# Nanobody replacements against an antibiotic biosynthesis monooxygenase

A glutamate projects from a helix of the target, an antibiotic biosynthesis monooxygenase from Actinomycetes, placing a negative charge among aromatic and aliphatic side chains. All structures and outcomes described here are computed predictions, plausible but untested by measurement.

Target sequence: MSGEVRVLVHHHAEEPEEIRRAYHEVSSALAGVPGMLGNELLESVAGRPGFVVLSRWRDLRSFLAWEQGAEHRRSTAPLRPYQDRDLPVPYAIYQVSAAY

Starting nanobody: QVQLVESGGGSVQAGGSLRLSCAASGYIDSAYNMGWFRQAPGKEREGVAALRRLDGRTYYADSVKGRFTVSLDNAKNTVYLQMNSLKPEDTALYYCAARFNPGADPLDPDEYNYWGQGTQVTVSA

Predicted structure:
Amino acid sequence: MSGEVRVLVHHHAEEPEEIRRAYHEVSSALAGVPGMLGNELLESVAGRPGFVVLSRWRDLRSFLAWEQGAEHRRSTAPLRPYQDRDLPVPYAIYQVSAAY
Amino acid sequence: QVQLVESGGGSVQAGGSLRLSCAASGYIDSAYNMGWFRQAPGKEREGVAALRRLDGRTYYADSVKGRFTVSLDNAKNTVYLQMNSLKPEDTALYYCAARFNPGADPLDPDEYNYWGQGTQVTVSA
């Protein structure tokens, strides 16, 4: 069925607009990444303040292949300063187990 | 919290071998990368070897490829650096490090959040 993967990375900044701007810059450069199905910027409305960048992948292999490449480092650089370094584990990777 | 403690440093003649160990504790099972870095006097800290915990993928600086091997013992939460064919140029303070973020260069020291105190390796001609 799926095997689709969701990668979540937490971000925060004193000036939230910096994250929004960085997100748009990064996402506009991600056209054509093999196996990427899309991505979203999620803004917290309750709980821990900040943002989550959620990317969707056809499978784990596609994400891992992209993550190890030099091109992703260049294209995601605008967001990297805003990764939430105050969280013990600022990322999560999930495989879709079921969907309706 | 994460703690990293290096051991195994020492003095060796060129051509010799050393094995560094990094004992990790705390919530280290969630780390994305673990790696080894070094700093020689008067030089900037540089990446030596790293691994991605999720699948065991390893990364090496060009200067150590074929001579150094990074590995992880999950049961002991211990990362090793096997250093063979050592050269005087490998003399440095060696640090173990961990980061919890995907999406960055695994050998870039600026991308790592947690660091050990370092262990000295001295290679004489």

Numbering runs sequentially along each chain, with no antibody scheme. The glutamate is target Glu67, and the starting binder reaches it from each of its binding loops: CDR1, CDR2 and CDR3.

## G103Y

Q: Binder Gly103, in CDR3, makes backbone hydrogen bonds to target Glu67, His72 and Arg80. What is the predicted binding consequence of G103Y?

A: Improvement, and a large one. Tyr103 lies against target Val9, Phe63, Trp66, Glu67, His72, Thr76 and Arg80, keeping the backbone bond to Arg80. Its ring probably fills a partly aromatic pocket that glycine leaves empty. G103Y is carried forward.

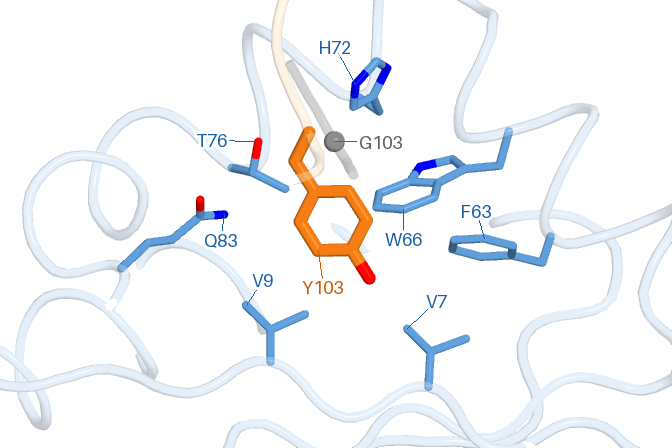
G103Y, with the old residue gray, the new one orange, and target residues including Phe63, Trp66 and His72 blue. In every panel, a dashed line is a polar contact in that particular model; the text goes by what most predictions agree on, which may be fewer bonds.

## A104G

Q: Binder Ala104, in CDR3, only grazes target His72, Arg73 and Arg80. If A104G is made, does binding suffer?

A: No, predicted binding improves. The Gly104 backbone hydrogen-bonds to target His72 and Arg73, although binder Tyr103 loses its bond to target Arg80. Removing the methyl group may let the loop settle closer to the helix. The running best becomes G103Y/A104G.

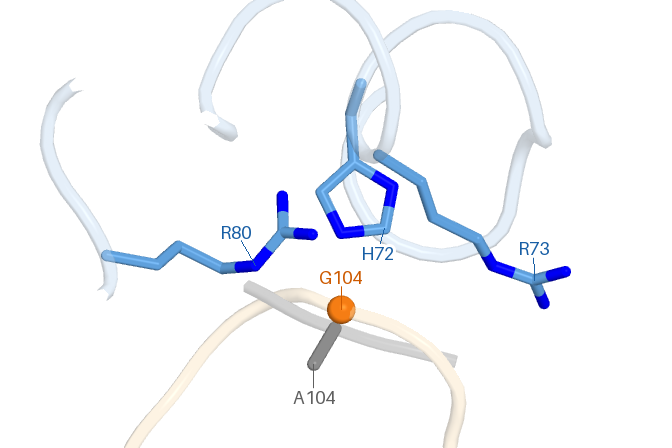
A104G beside target His72, Arg73 and Arg80.

## Y32L

Q: Binder Tyr32, in CDR1, rests on target Glu67 and Tyr91 and hydrogen-bonds to the glutamate. Would Y32L bind less well than the running best?

A: Yes, less well in the prediction, so it is dropped. Leu32 touches only target Tyr91, and binder Arg52 loses its bond to target Gln68. Leucine probably lacks the reach and flat face needed to cover target Glu67.

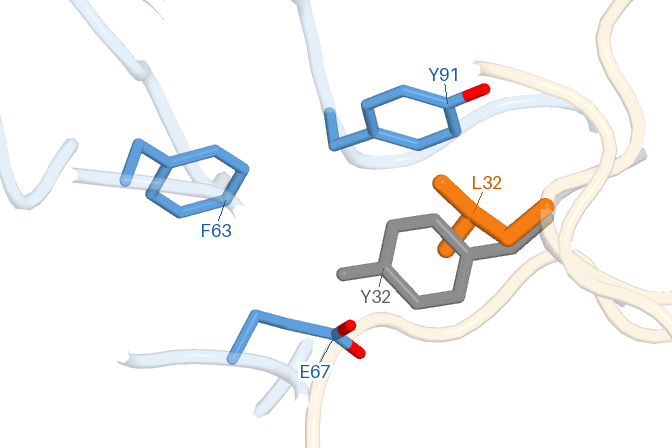
Y32L beside target Phe63, Glu67 and Tyr91.

## P102F

Q: Binder Pro102, in CDR3, contacts target Val9, Gln83 and Tyr91, with a backbone hydrogen bond to Gln83. What word describes the expected effect of P102F on binding?

A: Decline, a steep one, and proline stays. Phe102 reaches target Val7, Val9, Phe63 and Tyr91, but neither it nor binder Asn101 bonds to target Gln83. The bulky ring may pry the loop away from that glutamine.

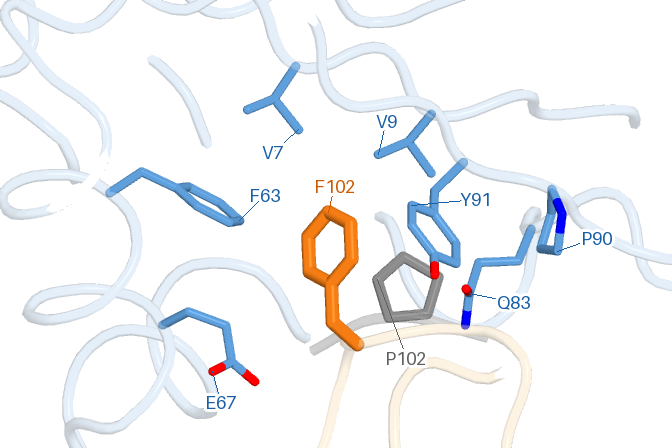
P102F among target residues including Val7, Val9, Phe63 and Tyr91.

## Y27F

Q: Binder Tyr27, in CDR1, leans on target Pro88. If Y27F is made, does binding suffer?

A: No, it is predicted to hold steady. Phe27 touches target Pro88 and Val89, suggesting that this nonpolar patch has little use for the hydroxyl. The running best is unchanged.

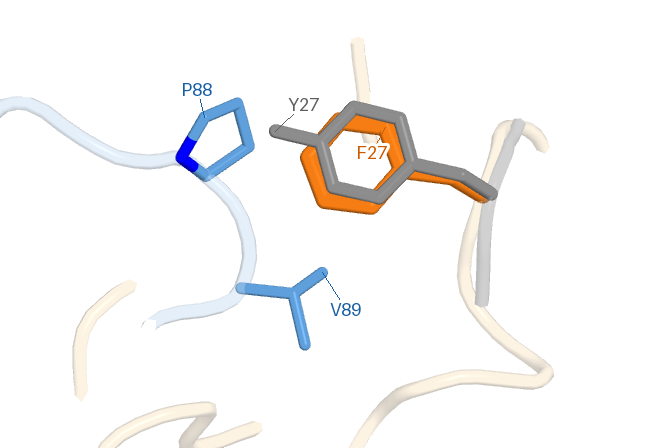
Y27F beside target Pro88 and Val89.

## P102S

Q: Binder Pro102 sits against target Val9, Gln83 and Tyr91. Would the P102S variant bind less well than the running best?

A: Yes, predicted binding is far weaker, and the variant is discarded. No reliable placement emerges, so contacts cannot explain the result. Since small serine and large phenylalanine both fare badly, proline's compact shape and constrained backbone may be what matters.

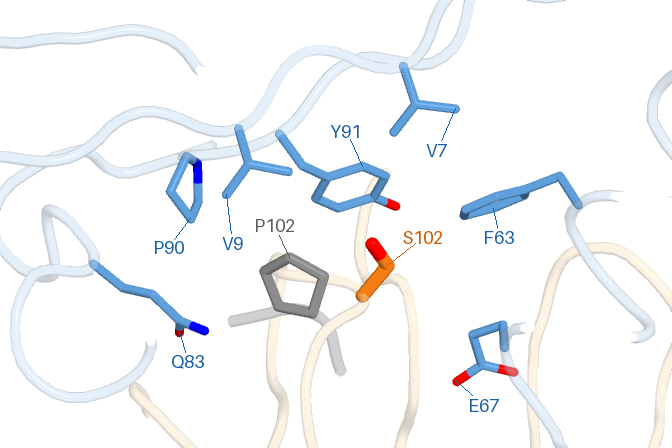
P102S with target residues including Val9, Gln83 and Tyr91.

## R57L

Q: Binder Arg57, in CDR2, lies against target Gln68. What is the modelled binding consequence of R57L?

A: None, or nearly so. Leu57 keeps that contact, though binder Arg52 loses its bond to the same glutamine. The charge at position 57 seems dispensable, but the replacement is not adopted.

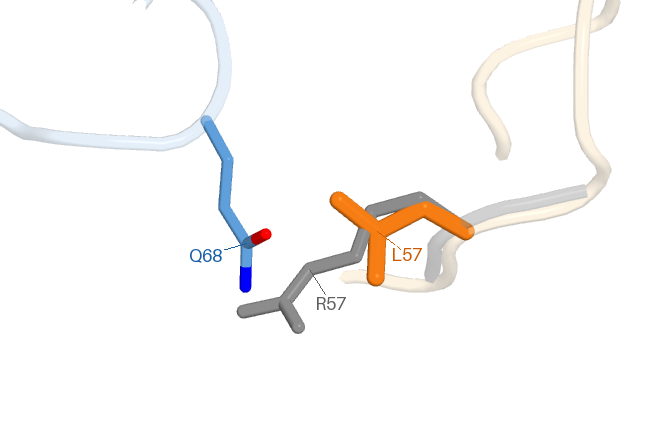
R57L beside target Gln68.

## G104S

Q: Binder Gly104 bonds through its backbone to target His72 and Arg73. If G104S is made, does binding suffer?

A: Yes, predicted binding suffers, and glycine stays. Ser104 trades both bonds for contact with target Arg80, while binder Pro102 loses packing against target Val9 and Gln83. As with alanine, even a small side chain appears to hold the backbone off the helix.

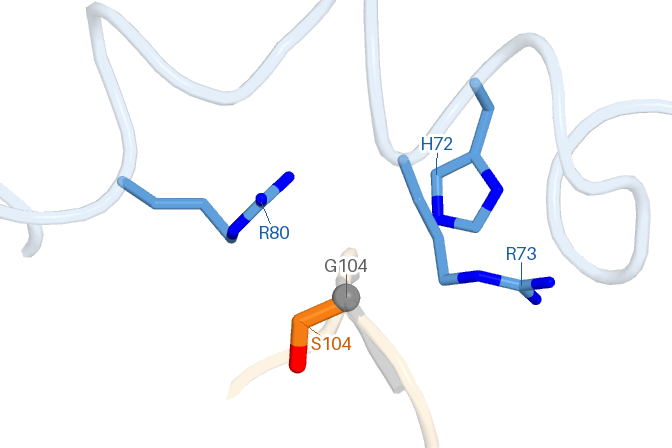
G104S beside target His72, Arg73 and Arg80.

## Y59E/N101R

Q: Binder Tyr59, in CDR2, brushes target Glu67, Gln68 and Arg73, while binder Asn101, in CDR3, hydrogen-bonds to target Gln83 and Arg85. Would Y59E/N101R bind less well than the running best?

A: No, about as well by prediction, and the pair is not kept. Glu59 forms a salt bridge with target Arg73. Arg101 bonds to target Gln83 and touches Pro90, but brings its positive charge near target Arg85. Gains and costs may cancel, or both may be small.

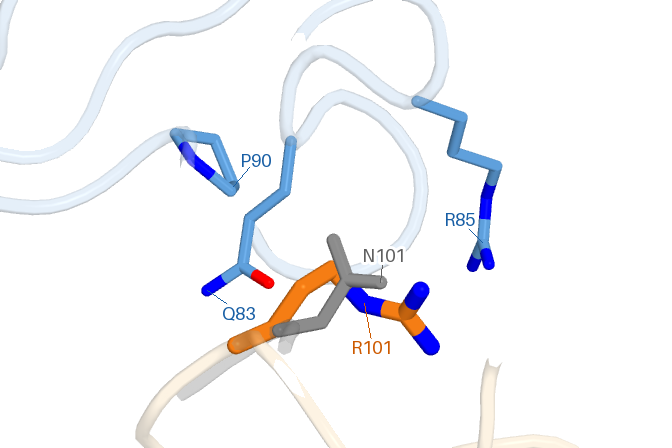
The N101R replacement beside target Gln83, Arg85 and Pro90.

## R52W/N101R

Q: Binder Arg52, in CDR2, forms a salt bridge with target Glu67, rests on Leu64, and hydrogen-bonds to Gln68 and the Leu64 backbone. Binder Asn101 bonds to target Gln83 and Arg85. What word sums up the predicted binding effect of R52W/N101R?

A: Decline, so the pair is dropped. Trp52 touches and bonds to target Glu67 alone, while Arg101 lies on target Gln83 near Arg85. Losing the polar network of binder Arg52 is a plausible cause, but neither replacement is tested alone.

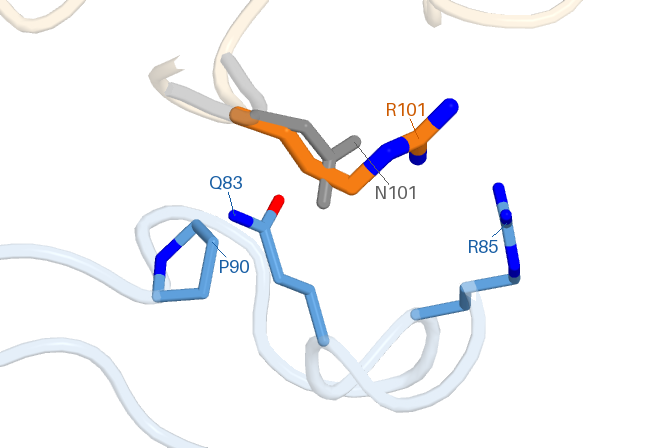
N101R in the R52W/N101R variant, with target Gln83, Arg85 and Pro90.

## D55S

Q: Binder Asp55, in CDR2, touches target Leu64. If D55S is made, does binding suffer?

A: Yes, it is predicted to suffer severely, and aspartate stays. The variant has no dependable bound arrangement. The modest original contact does not explain this; perhaps the aspartate helps shape CDR2.

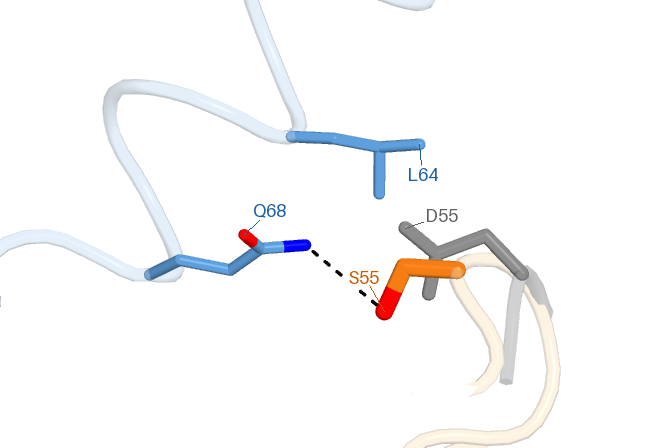
D55S with target Leu64 and Gln68.

## Y103G

Q: Binder Tyr103 occupies the pocket around target Phe63, Trp66 and His72. Would Y103G bind less well than the running best?

A: Yes, computed binding is weaker, so tyrosine remains. Gly103 offers only a backbone bond to target Glu67, and binder Pro102 lets go of target Gln83. The ring likely both fills the pocket and steadies its neighbours.

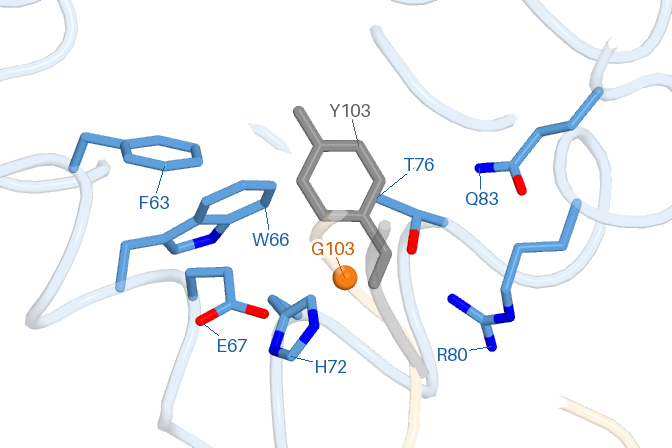
Y103G among target residues including Phe63, Trp66, Glu67 and His72.

## Y27L/P102R

Q: Binder Tyr27 touches target Pro88, and binder Pro102 meets target Val9, Gln83 and Tyr91. What is the expected binding consequence of Y27L/P102R?

A: Decline, by a wide margin. The variant cannot be placed with confidence and is discarded. The other replacements of binder Pro102 make that position the likelier cause, although Y27L may contribute.

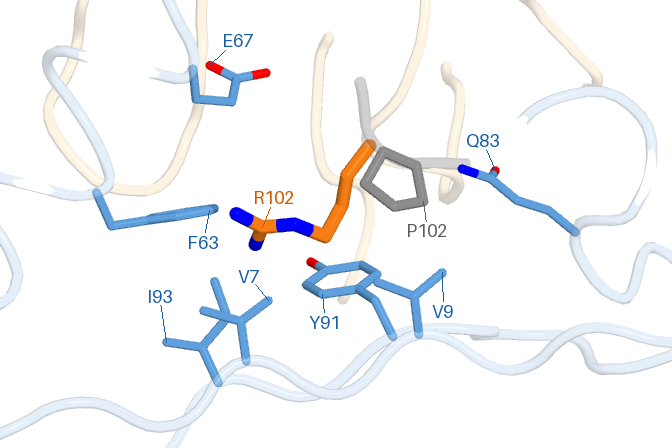
P102R laid onto the earlier design's pose, with target residues including Val9, Gln83 and Tyr91.

## Y103L

Q: Binder Tyr103 spans target Val9, Phe63, Trp66, Glu67, His72, Thr76 and Arg80. If Y103L is made, does binding suffer?

A: Yes, modelled binding weakens, and tyrosine is retained. Leu103 reaches only target Phe63, Trp66 and His72. A hydrophobic side chain apparently satisfies the aromatic wall, but covering the rest of the pocket seems to take tyrosine's longer, polar-tipped ring.

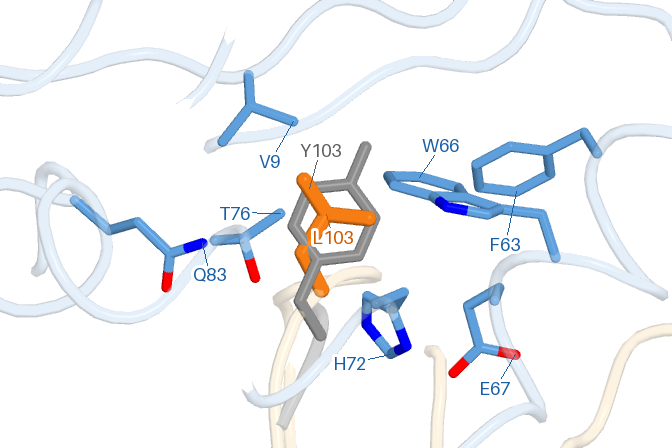
Y103L among target residues including Phe63, Trp66, His72 and Thr76.

## F100V

Q: Binder Phe100, in CDR3, rests on target Val89. Would F100V bind less well than the running best?

A: Yes, it is expected to bind less well and is set aside. Val100 contacts target Pro90 instead, and binder Pro102 loses packing against target Gln83. The larger ring may seat CDR3 better along this target loop.

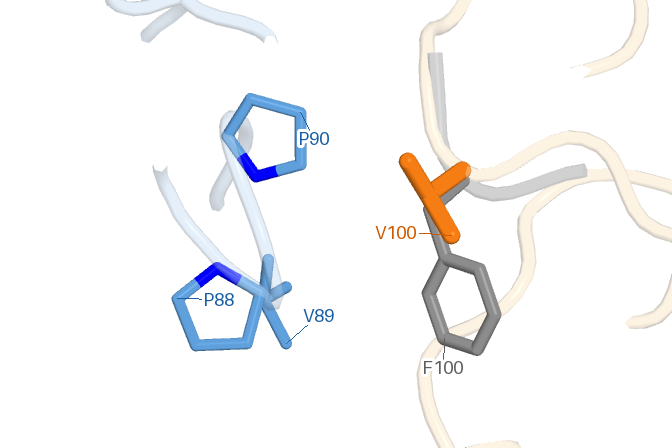
F100V beside target Pro88, Val89 and Pro90.

## P106F

Q: Binder Pro106, in CDR3, makes only glancing contact with target Arg73. What word describes the predicted effect of P106F on binding?

A: Decline, a large one, so proline stays. Phe106 scarcely reaches target Glu67 and the binder shifts, breaking the bonds from its Arg52 to target Gln68 and from its Pro102 to target Gln83. This proline probably supports the interface indirectly, through loop shape.

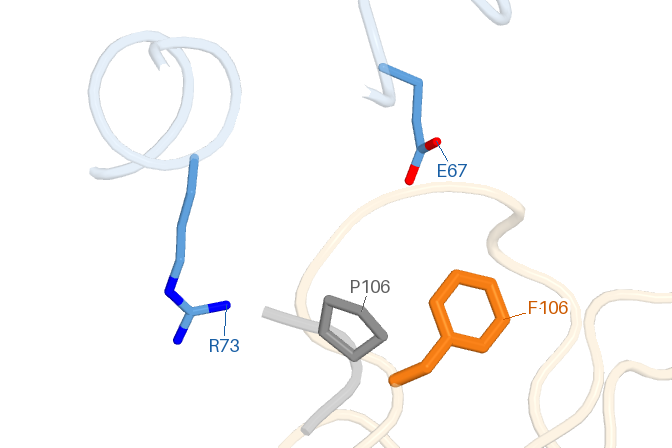
P106F with target Glu67 and Arg73.

## Y32F

Q: Binder Tyr32 touches target Tyr91 and both contacts and hydrogen-bonds to Glu67. If Y32F is made, does binding suffer?

A: No, predicted binding holds steady, and the running best stands. Phe32 loses the hydrogen bond but still covers both target residues. Set beside the leucine variant, this suggests that the ring matters more than the hydroxyl.

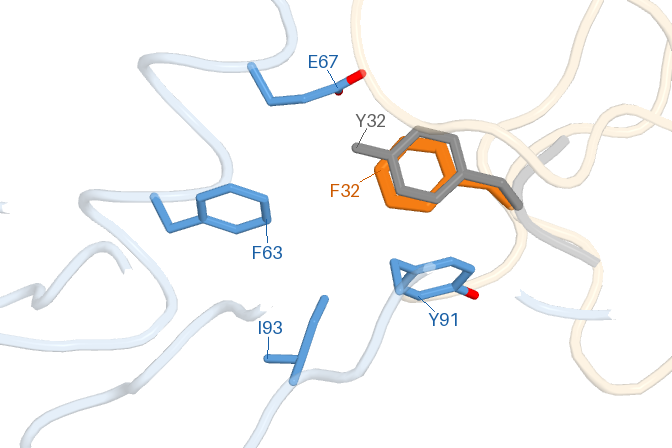
Y32F beside target Phe63, Glu67, Tyr91 and Ile93.

## S30G/G104N

Q: Binder Ser30, in CDR1, touches target Val89 and makes a backbone bond to Tyr91. Binder Gly104 bonds to target His72 and Arg73. Would S30G/G104N bind less well than the running best?

A: Yes, far less well in the prediction, and neither is kept. Gly30 retains its bond but loses target Val89. Asn104 gives up glycine's backbone bonds to lie against and bond to target Arg80. This fits a preference for glycine at 104, though the two effects cannot be separated.

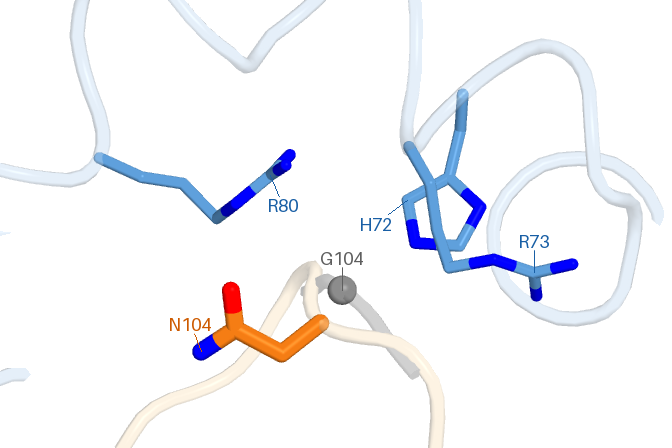
The G104N replacement beside target His72, Arg73 and Arg80.

## Y32W/N101R

Q: Binder Tyr32 contacts target Glu67 and Tyr91, and binder Asn101 bonds to target Gln83 and Arg85. What is the predicted binding consequence of Y32W/N101R?

A: Improvement, and both are carried forward. Trp32 keeps tyrosine's contacts, including a hydrogen bond to target Glu67, and extends to target Phe63, Leu64 and Ile93. Arg101 lies along target Gln83 and Pro90, near the like-charged Arg85. Binder Pro102 and Tyr103 give up some packing. The broader ring on a hydrophobic surface is a plausible source of the gain, but only the pair can be credited.

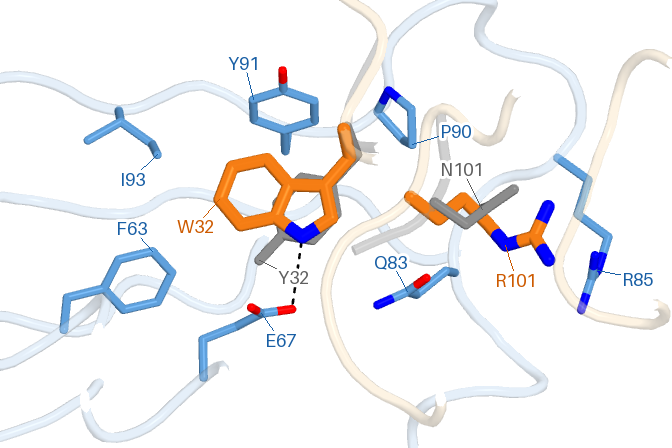
Y32W/N101R with target residues including Phe63, Glu67, Gln83, Arg85 and Ile93.

## Y32W/N101R/G103Y/A104G

These four replacements make up the best design overall, which is predicted to bind far better than the start, with a confidently modelled interface.

Final sequence: QVQLVESGGGSVQAGGSLRLSCAASGYIDSAWNMGWFRQAPGKEREGVAALRRLDGRTYYADSVKGRFTVSLDNAKNTVYLQMNSLKPEDTALYYCAARFRPYGDPLDPDEYNYWGQGTQVTVSA

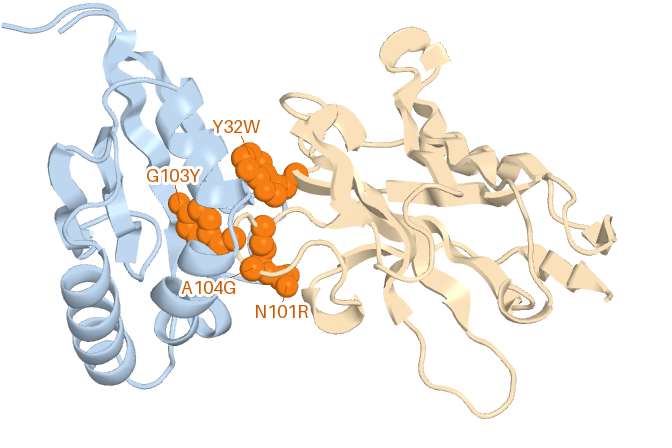
The whole final complex, with the target pale blue, the binder pale orange and side chains that differ from the start as orange spheres.

## What this target wants from a binder

The predictions favor two aromatic anchors on the binder. Tyrosine at 103 fills the pocket by target Phe63, Trp66 and His72. A ring at binder position 32 covers target Glu67 and Tyr91, and tryptophan there, paired with binder Arg101, does best.

Around these anchors, they favor a CDR3 with Phe100, Pro102, Pro106 and a glycine at 104 whose backbone can reach target His72 and Arg73. In CDR2 they favor keeping Asp55 and probably Arg52, which offers a positive charge to target Glu67. Binder positions 27 and 57 tolerate phenylalanine and leucine respectively.

The predictions argue against leucine at either anchor, a side chain at 104, and replacing either proline or Asp55. A binder residue can matter even when it hardly touches the target, and new packing may not repay a lost backbone hydrogen bond.